Q: The target is DUF2200 domain-containing protein from Rhodobacterales. What are we working with? Target sequence: MAGTKSTRETFAKMSFAKVYPMYLQKVEKKGRTLDELHAVITWLTGYDDDQIQGLINEDATFETVFDHADLNPNASLITGVICGYRVEDIDDPLIQQVRYLDKLVDELAKGRAMGKILR
The binder is a 65-residue minibinder. Starting sequence: DEILDEILEMMYDYAQSLLNRIIKLDKELKKTKSEKERKRIERMRESIFEEFEETLDEYLARLKQ

Predicted complex (target, then binder):
């Protein structure tokens, strides 16, 4: 199949550095903190704060982020919808992992307790 | 200031909805056997991703103001 990118390739090539400030803006305007955002990212991916900054600095793609991540074994407990599509229904593992992060950010912004977010 | 926050929130939600549309089109593509229809769906998916990237760029531009 020539011509267009697959859906996986589309998500894989998204820039983490572009999306990260959007996450931060969203959670901070709802009264959450940078530390809480990093706690969510760390829980999901295993990266510490210095590694998160490194990924931003190198303009890593989401493919790179998740290829090198130590994905939390409880990530599959993340269920529910983002704008009407259930994350547990996503077949492609990379797409699902990106949407797991989006779902956790959404939960932060909605005021969910950290003990409930970090499954 | 408060108006900017509302605009950014709407743009964030719009970007999220565009990603969902891409995922739904991928599901539709898996069910579609007609090569003509598959190419139509693939072109639509590409167009939506371009809009997603434009939305991100506009978001970031507004955030820097």
């Amino acid at each position: 199949m020539a011509g267009t990118k697959s859906t996986r390739e589309t998500f894989a090539k998204m820039s983490f550095a572009k999306v990260y400030p959007m996450y931060l803006q969203k959670v901070e305007k709802k009264g959450r903190t940078l530390d809480e955002l990093h706690a969510v990212i760390t829980w999901l991916t295993g990266y510490d704060d210095d590694q998160i900054q490194g990924l931003i600095n190198e303009d890593a793609t989401f493919e790179t982020v998740f290829d090198h991540a130590d994905l939390n074994p409880n990530a599959s407990l993340i269920t529910g919808v983002i704008c009407g599509y259930r994350v547990e229904d996503i077949d492609d593992p990379l797409i699902q992992q990106v949407r797991y992060l989006d779902k956790l950010v959404d939960e932060l912004a909605k005021g969910r307790a950290m003990g409930k977010i970090l499954r | 200031d408060e108006i900017l926050d509302e605009i950014l929130e709407m743009m964030y939600d719009y970007a999220q909805s565009l990603l969902n549309r891409i995922i739904k089109l991928d599901k539709e593509l898996k069910k579609t056997k007609s090569e003509k229809e598959r190419k139509r769906i693939e072109r639509m998916r590409e167009s939506i991703f371009e809009e997603f990237e434009e939305t991100l760029d506009e978001y970031l531009a507004r955030l820097k103001q």

A: Two binder helices lie against the target. Every structure and every binding effect discussed here is a computed inference, not a laboratory observation. A swap joins the parent sequence only if it is predicted to bind better.

Q: Where does the binder sit?

A: On helix 1, Leu19 and Ile23 pack on the target's Phe11 and Arg99, and Asn20 hydrogen-bonds to the backbone of Ile82 and Cys83. Binder acids Asp5, Glu9 and Asp13 pair with target lysines, while the binder's Lys30 pairs with the target's Asp91. On helix 2, Phe49, Phe52, Leu56 and Tyr59 cover Thr10, Met14, Met22 and Gln25, and Asp57 pairs with Lys18.

Q: Round 1. Would the L19E/F49L variant hurt the binder's grip on the target?

A: Yes, it is predicted to weaken binding greatly. Leu19 packs on Phe11 and Arg99, and Phe49 on Thr10; neither replacement has a dependable modelled position. A charged Glu probably suits the greasy side of Phe11 poorly, but the two swaps can't be separated.

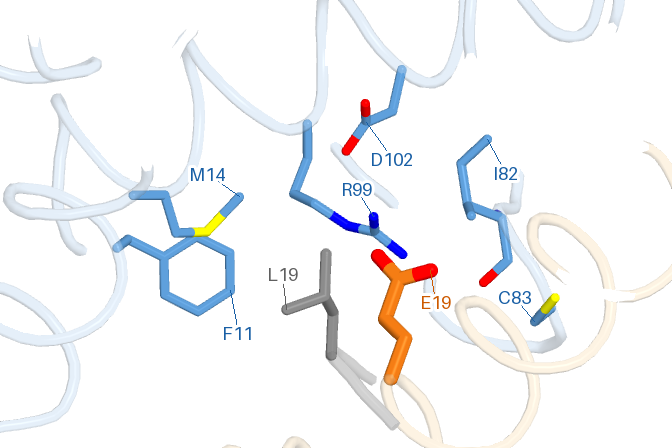
L19E laid onto the earlier design's pose, with the old side chain gray, the new one orange and target residues Phe11, Met14, Ile82, Cys83, Arg99 and Asp102 blue. The close-ups each come from a single predicted structure, whose polar contacts are dashed; the text goes by what most predictions agree on, which may be fewer bonds.

Q: Round 2. Does L56F/D57W reduce the binder's affinity for the target?

A: Yes, predicted affinity drops sharply. In the parent sequence Leu56 packs on Met22 and Asp57 forms a salt bridge with Lys18. Trp carries no charge to offer that lysine, a likely part of the loss, though Phe56 may contribute too. Neither new side chain is placed reliably.

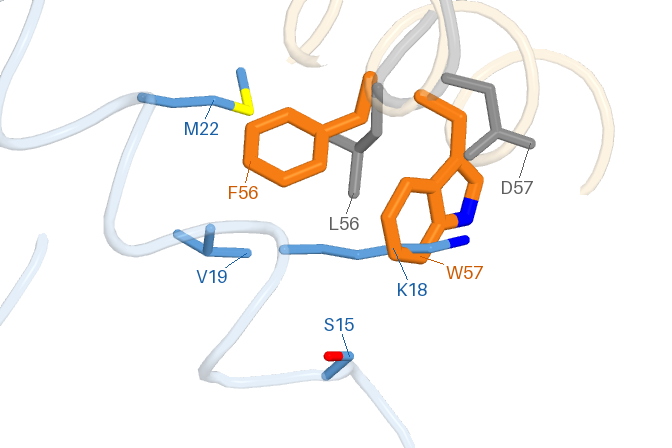
L56F/D57W laid onto the earlier design's pose, near target residues Ser15, Lys18, Val19 and Met22.

Q: Round 3. Does L19M/K30Y make this binder a weaker binder of the target?

A: Yes, much weaker by prediction. Met19 still touches Phe11 and Arg99 and adds Met14. Tyr30, however, finds no lasting partner where the binder's Lys30 had paired with Asp91. Elsewhere, the binder's Glu9 loses its salt bridge with the target's Lys30. Lost charge pairing is a plausible reason, but Met19 isn't cleared of blame.

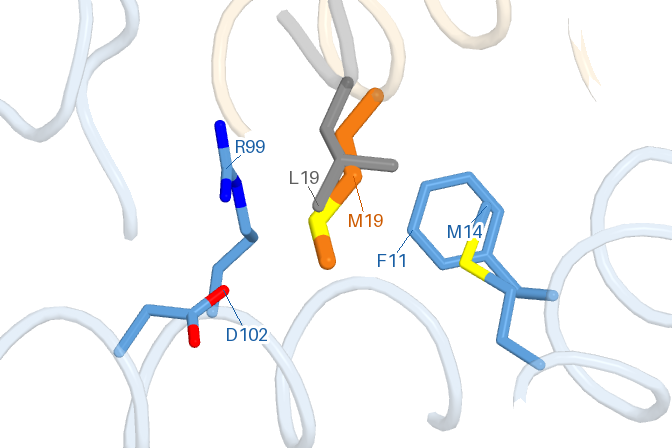
L19M beside target residues Phe11, Met14, Arg99 and Asp102.

Q: Round 4. In a hypothetical where the parent sequence acquires I22H/F52D, which direction would binding move?

A: Downward, most likely, and by a large margin. Ile22 packs on Thr7 and Phe52 on Met14, while the positions of His22 and Asp52 are both uncertain in the model. An acid is probably a poor match for Met14's nonpolar side chain. The pair was swapped together, so the blame stays shared.

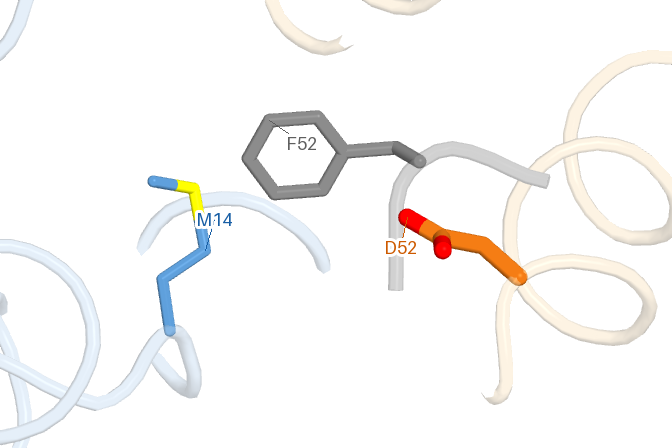
F52D laid onto the earlier design's pose, beside the target's Met14.

Q: Round 5. Would the L19D/I23L variant hurt the binder's grip on the target?

A: Yes, it is predicted to weaken binding greatly, and the binder settles in a different pose. Asp19 now hydrogen-bonds to the backbone of the target's Glu9, Thr10 and Phe11, and to Thr10 itself. Leu23 has only marginal contact with Ser6 and Thr7, whereas Ile23 packs on Phe11, Tyr85, Ile95 and Arg99. The new polar contacts probably don't repay that lost nonpolar packing.

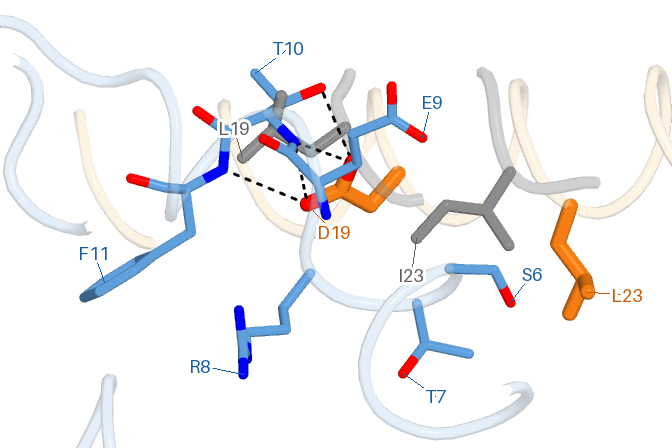
L19D/I23L, with the old binder laid onto the new pose, near target residues Ser6, Thr7, Arg8, Glu9, Thr10 and Phe11.

Q: Round 6. Does I23Y/F52V reduce the binder's affinity for the target?

A: Yes, predicted affinity falls by a large amount. Ile23 sits among Phe11, Tyr85, Ile95 and Arg99, and Phe52 rests on Met14. Neither Tyr23 nor Val52 has a trustworthy placement. Tyr may be too bulky for a spot that Ile fills, but Val52 could also matter.

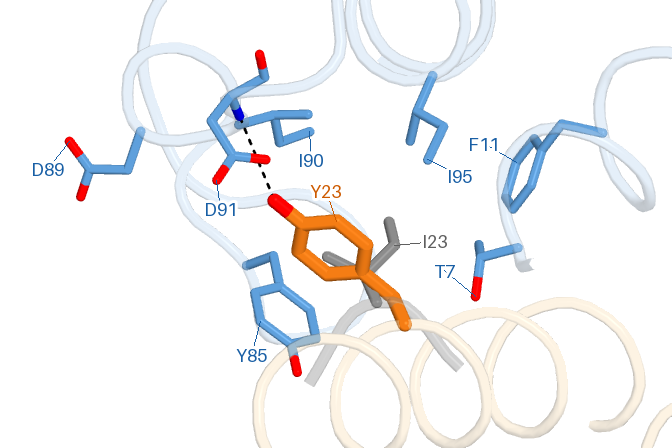
I23Y near target residues Thr7, Phe11, Tyr85, Asp89, Ile90, Asp91 and Ile95.

Q: Round 7. Does L19I/D57Y make this binder a weaker binder of the target?

A: Yes, far weaker in the prediction. Leu19 gives way to a side chain of the same size but different branching, while Asp57 loses the charge that pairs with Lys18. The second change offers the plainer reason, though the model is unsure of both new side chains and can't divide the blame.

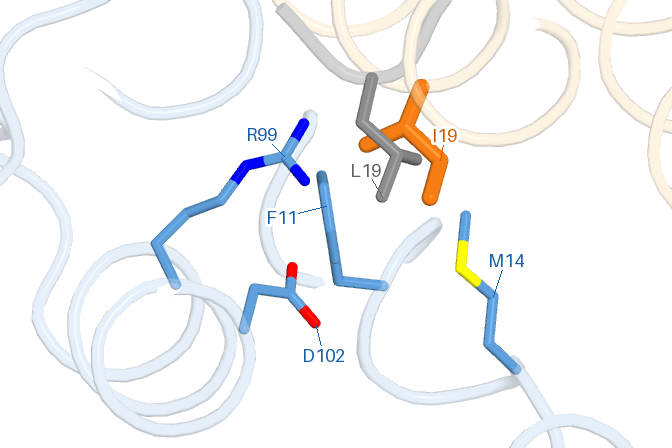
L19I near target residues Phe11, Met14, Arg99 and Asp102.

Q: Round 8. In a hypothetical where the parent sequence acquires L19F, which direction would binding move?

A: Downward, most likely, and steeply. This swap stands alone, so the predicted loss belongs to it. Phe19 keeps Phe11 and Arg99 and adds Val98, yet its neighbors suffer: Glu9 loses its bridge to the target's Lys30, Tyr12 loses Tyr23, and Gln16 loses its backbone hydrogen bond to Arg99. The larger ring probably disturbs the fit around it.

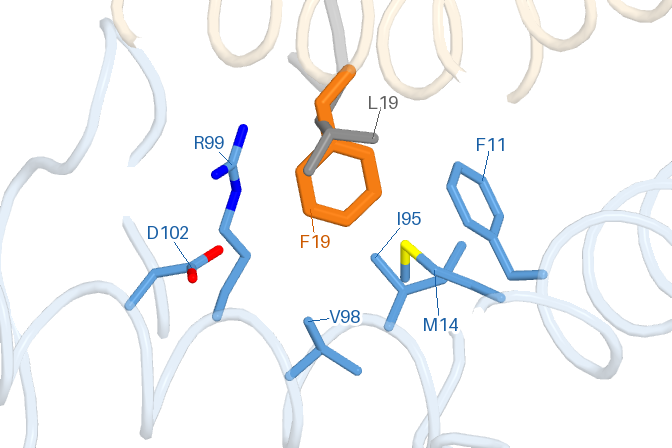
L19F near target residues Phe11, Met14, Ile95, Val98, Arg99 and Asp102.

Q: Round 9. Would the F52Y/L63I variant hurt the binder's grip on the target?

A: No, binding is predicted to hold about steady, so the parent sequence stays unchanged. Tyr52 packs on Met14 as Phe52 does, and Ile63 packs on Gln25 as Leu63 does. Each swap keeps its general character, aromatic for aromatic and aliphatic for aliphatic, which probably explains the small effect.

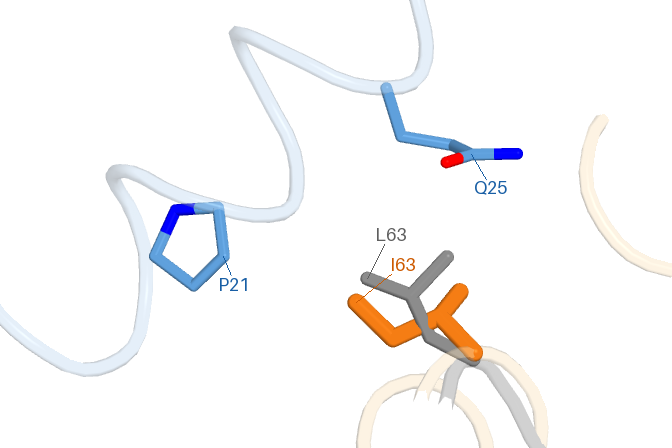
L63I beside target residues Pro21 and Gln25.

Q: Round 10. Does L8Y reduce the binder's affinity for the target?

A: Yes, predicted affinity drops a great deal. Yet Tyr8 packs on Gln25 just as Leu8 does, and Leu63 even gains contact with Pro21. The contacts don't explain this loss.

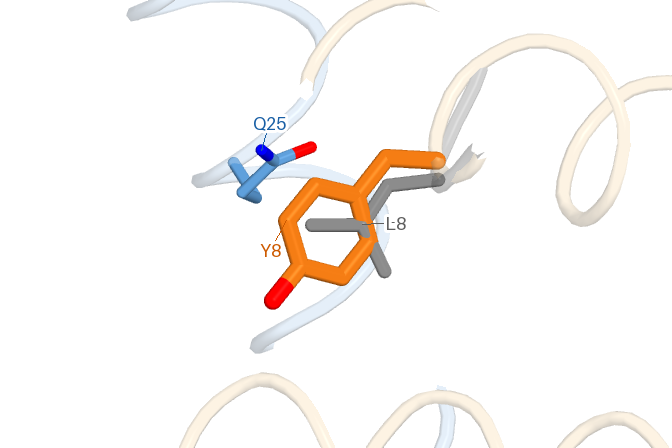
L8Y beside the target's Gln25.

Q: Round 11. Does E9K make this binder a weaker binder of the target?

A: Yes, much weaker, the model predicts. Glu9 forms a salt bridge with the target's Lys30. Lys9 would bring positive charge toward positive charge, so repulsion is the likely reason, and the new side chain has no settled position.

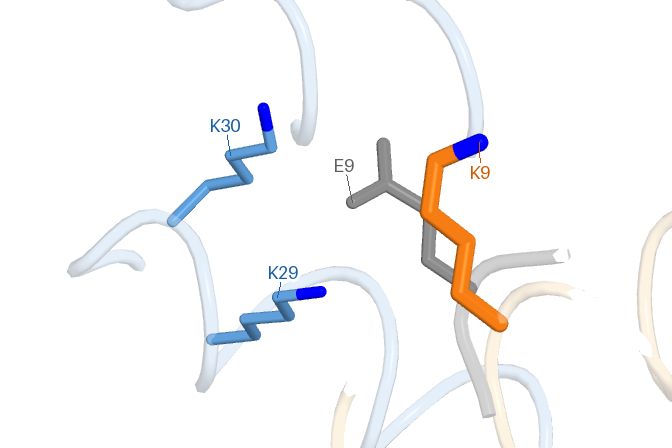
E9K near target residues Lys29 and Lys30.

Q: Round 12. In a hypothetical where the parent sequence acquires K24N, which direction would binding move?

A: Probably nowhere; the prediction is roughly flat, and Lys24 stays in the parent sequence. Both Lys24 and the shorter, uncharged Asn24 pack on Tyr85. The charge seems to matter little here, as Lys24 has no acidic partner on the target.

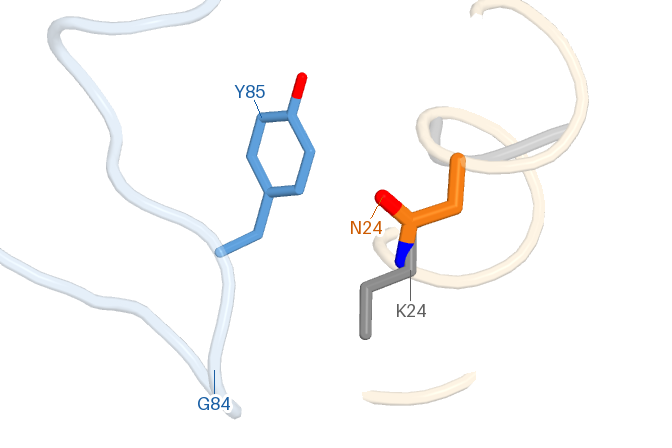
K24N near target residues Gly84 and Tyr85.

Q: Round 13. Would the E35G/L63F variant hurt the binder's grip on the target?

A: Yes, it is predicted to weaken binding greatly. Position 35 has no steady target contact before or after. Phe63 still packs on Gln25, and the binder's Asp5 gains a hydrogen bond to that same residue. Nothing in these contacts accounts for the drop, nor do they show which swap causes it.

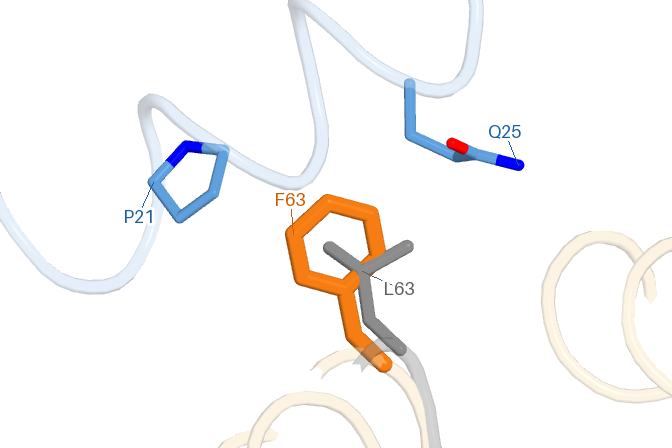
L63F beside target residues Pro21 and Gln25.

Q: Round 14. Does Y59Q reduce the binder's affinity for the target?

A: Yes, predicted affinity falls sharply, and this swap is on its own. Tyr59 packs on Met22 and Gln25, whereas Gln59 has no reliable modelled position. Gln lacks the aromatic ring, so lost packing surface is the likely cause.

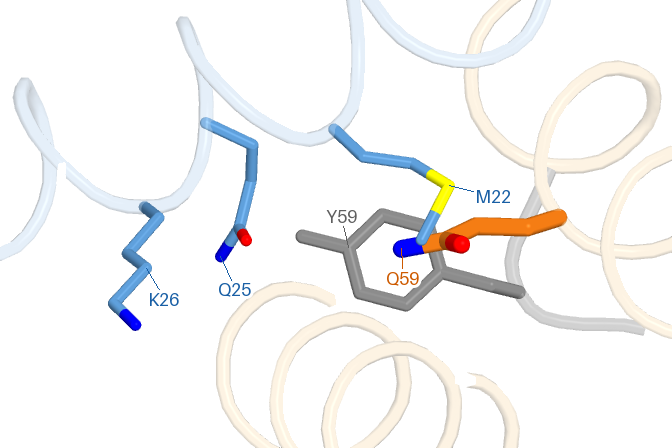
Y59Q near target residues Met22, Gln25 and Lys26.

Q: Round 15. Does E35P make this binder a weaker binder of the target?

A: No, predicted binding is about unchanged, and Glu35 is kept. Neither Glu35 nor Pro35 has a steady target contact, which fits the small effect.

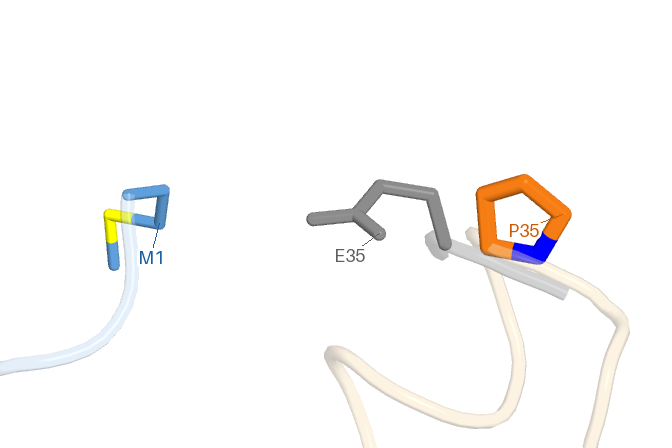
E35P near the target's Met1.

Q: Round 16. In a hypothetical where the parent sequence acquires L56V, which direction would binding move?

A: Upward, most likely, and L56V joins the parent sequence. Leu56 packs on Met22; the smaller Val56 keeps that contact and also packs on Lys18. A more compact side chain may simply fit better here.

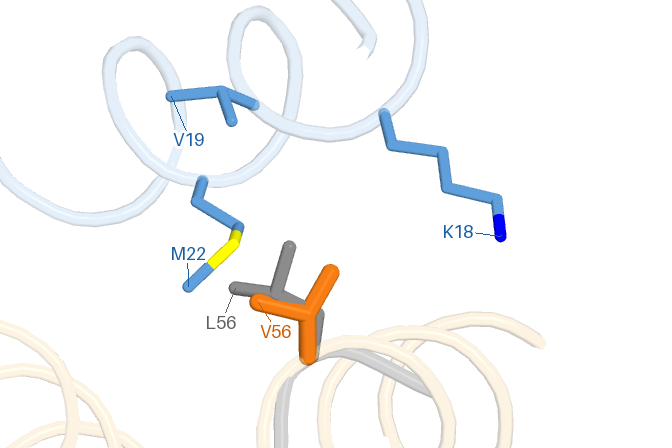
L56V near target residues Lys18, Val19 and Met22.

Q: Round 17. Would the E42K/F52Y variant hurt the binder's grip on the target?

A: No, it is predicted to improve it, and both swaps are carried forward alongside Val56. In the current parent, Glu42 has no steady contact, while Lys42 packs on Thr4. Tyr52 stays on Met14, as Phe52 did. The longer Lys side chain may help by reaching Thr4, but the two swaps arrive together and the credit can't be assigned.

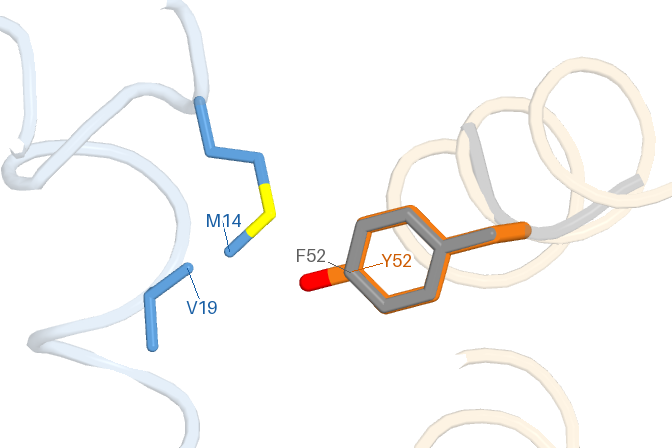
F52Y near target residues Met14 and Val19.

Q: Round 18. Does I48A/E53F reduce the binder's affinity for the target?

A: No, predicted affinity seems about steady, so neither swap is adopted. Position 48 touches nothing steadily either way. Phe53 newly packs on Thr10 and Met14, but the binder's Lys30 loses its salt bridge with Asp91 and Lys42 loses Thr4. Those gains and losses may roughly cancel.

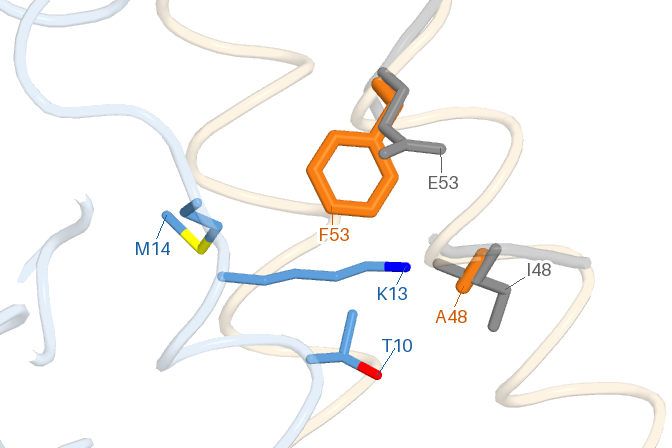
E53F and I48A near target residues Thr10, Lys13 and Met14.

Q: Which design ends up best?

A: The parent sequence from round 17, carrying L56V, E42K and F52Y. It is predicted to bind far better than the starting design. Final sequence: DEILDEILEMMYDYAQSLLNRIIKLDKELKKTKSEKERKRIKRMRESIFEEYEETVDEYLARLKQ

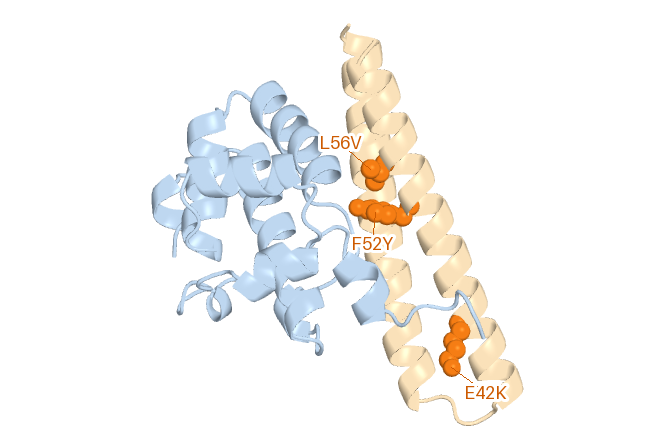
The whole final complex, target pale blue and binder pale orange, with the side chains that differ from the start shown as orange spheres.

Q: So what does this target want from a binder?

A: The predictions favor a nonpolar core on helix 1. Leu19 is the best choice tried: Phe fails by itself, while Glu, Asp, Met and Ile fail only in combination with other swaps. Ile23 also looks worth keeping, though Leu and Tyr there were tested only in pairs.

On helix 2, the predictions favor compact Val56 and aromatic Tyr59. Position 52 accepts Phe or Tyr against Met14; Asp and Val appear only in losing pairs.

Charge should complement the target. Glu9 facing the target's Lys30 is the clearest case, since Lys9 is predicted to do badly. Asp57 facing Lys18 and the binder's Lys30 facing Asp91 look useful too, with less certainty because their replacements came in pairs.

Positions 24 and 35 tolerate the single swaps K24N and E35P, so they offer some freedom. Avoid L8Y, even though its contacts give no reason. A preserved contact, as Tyr8 shows, doesn't guarantee preserved binding in the model.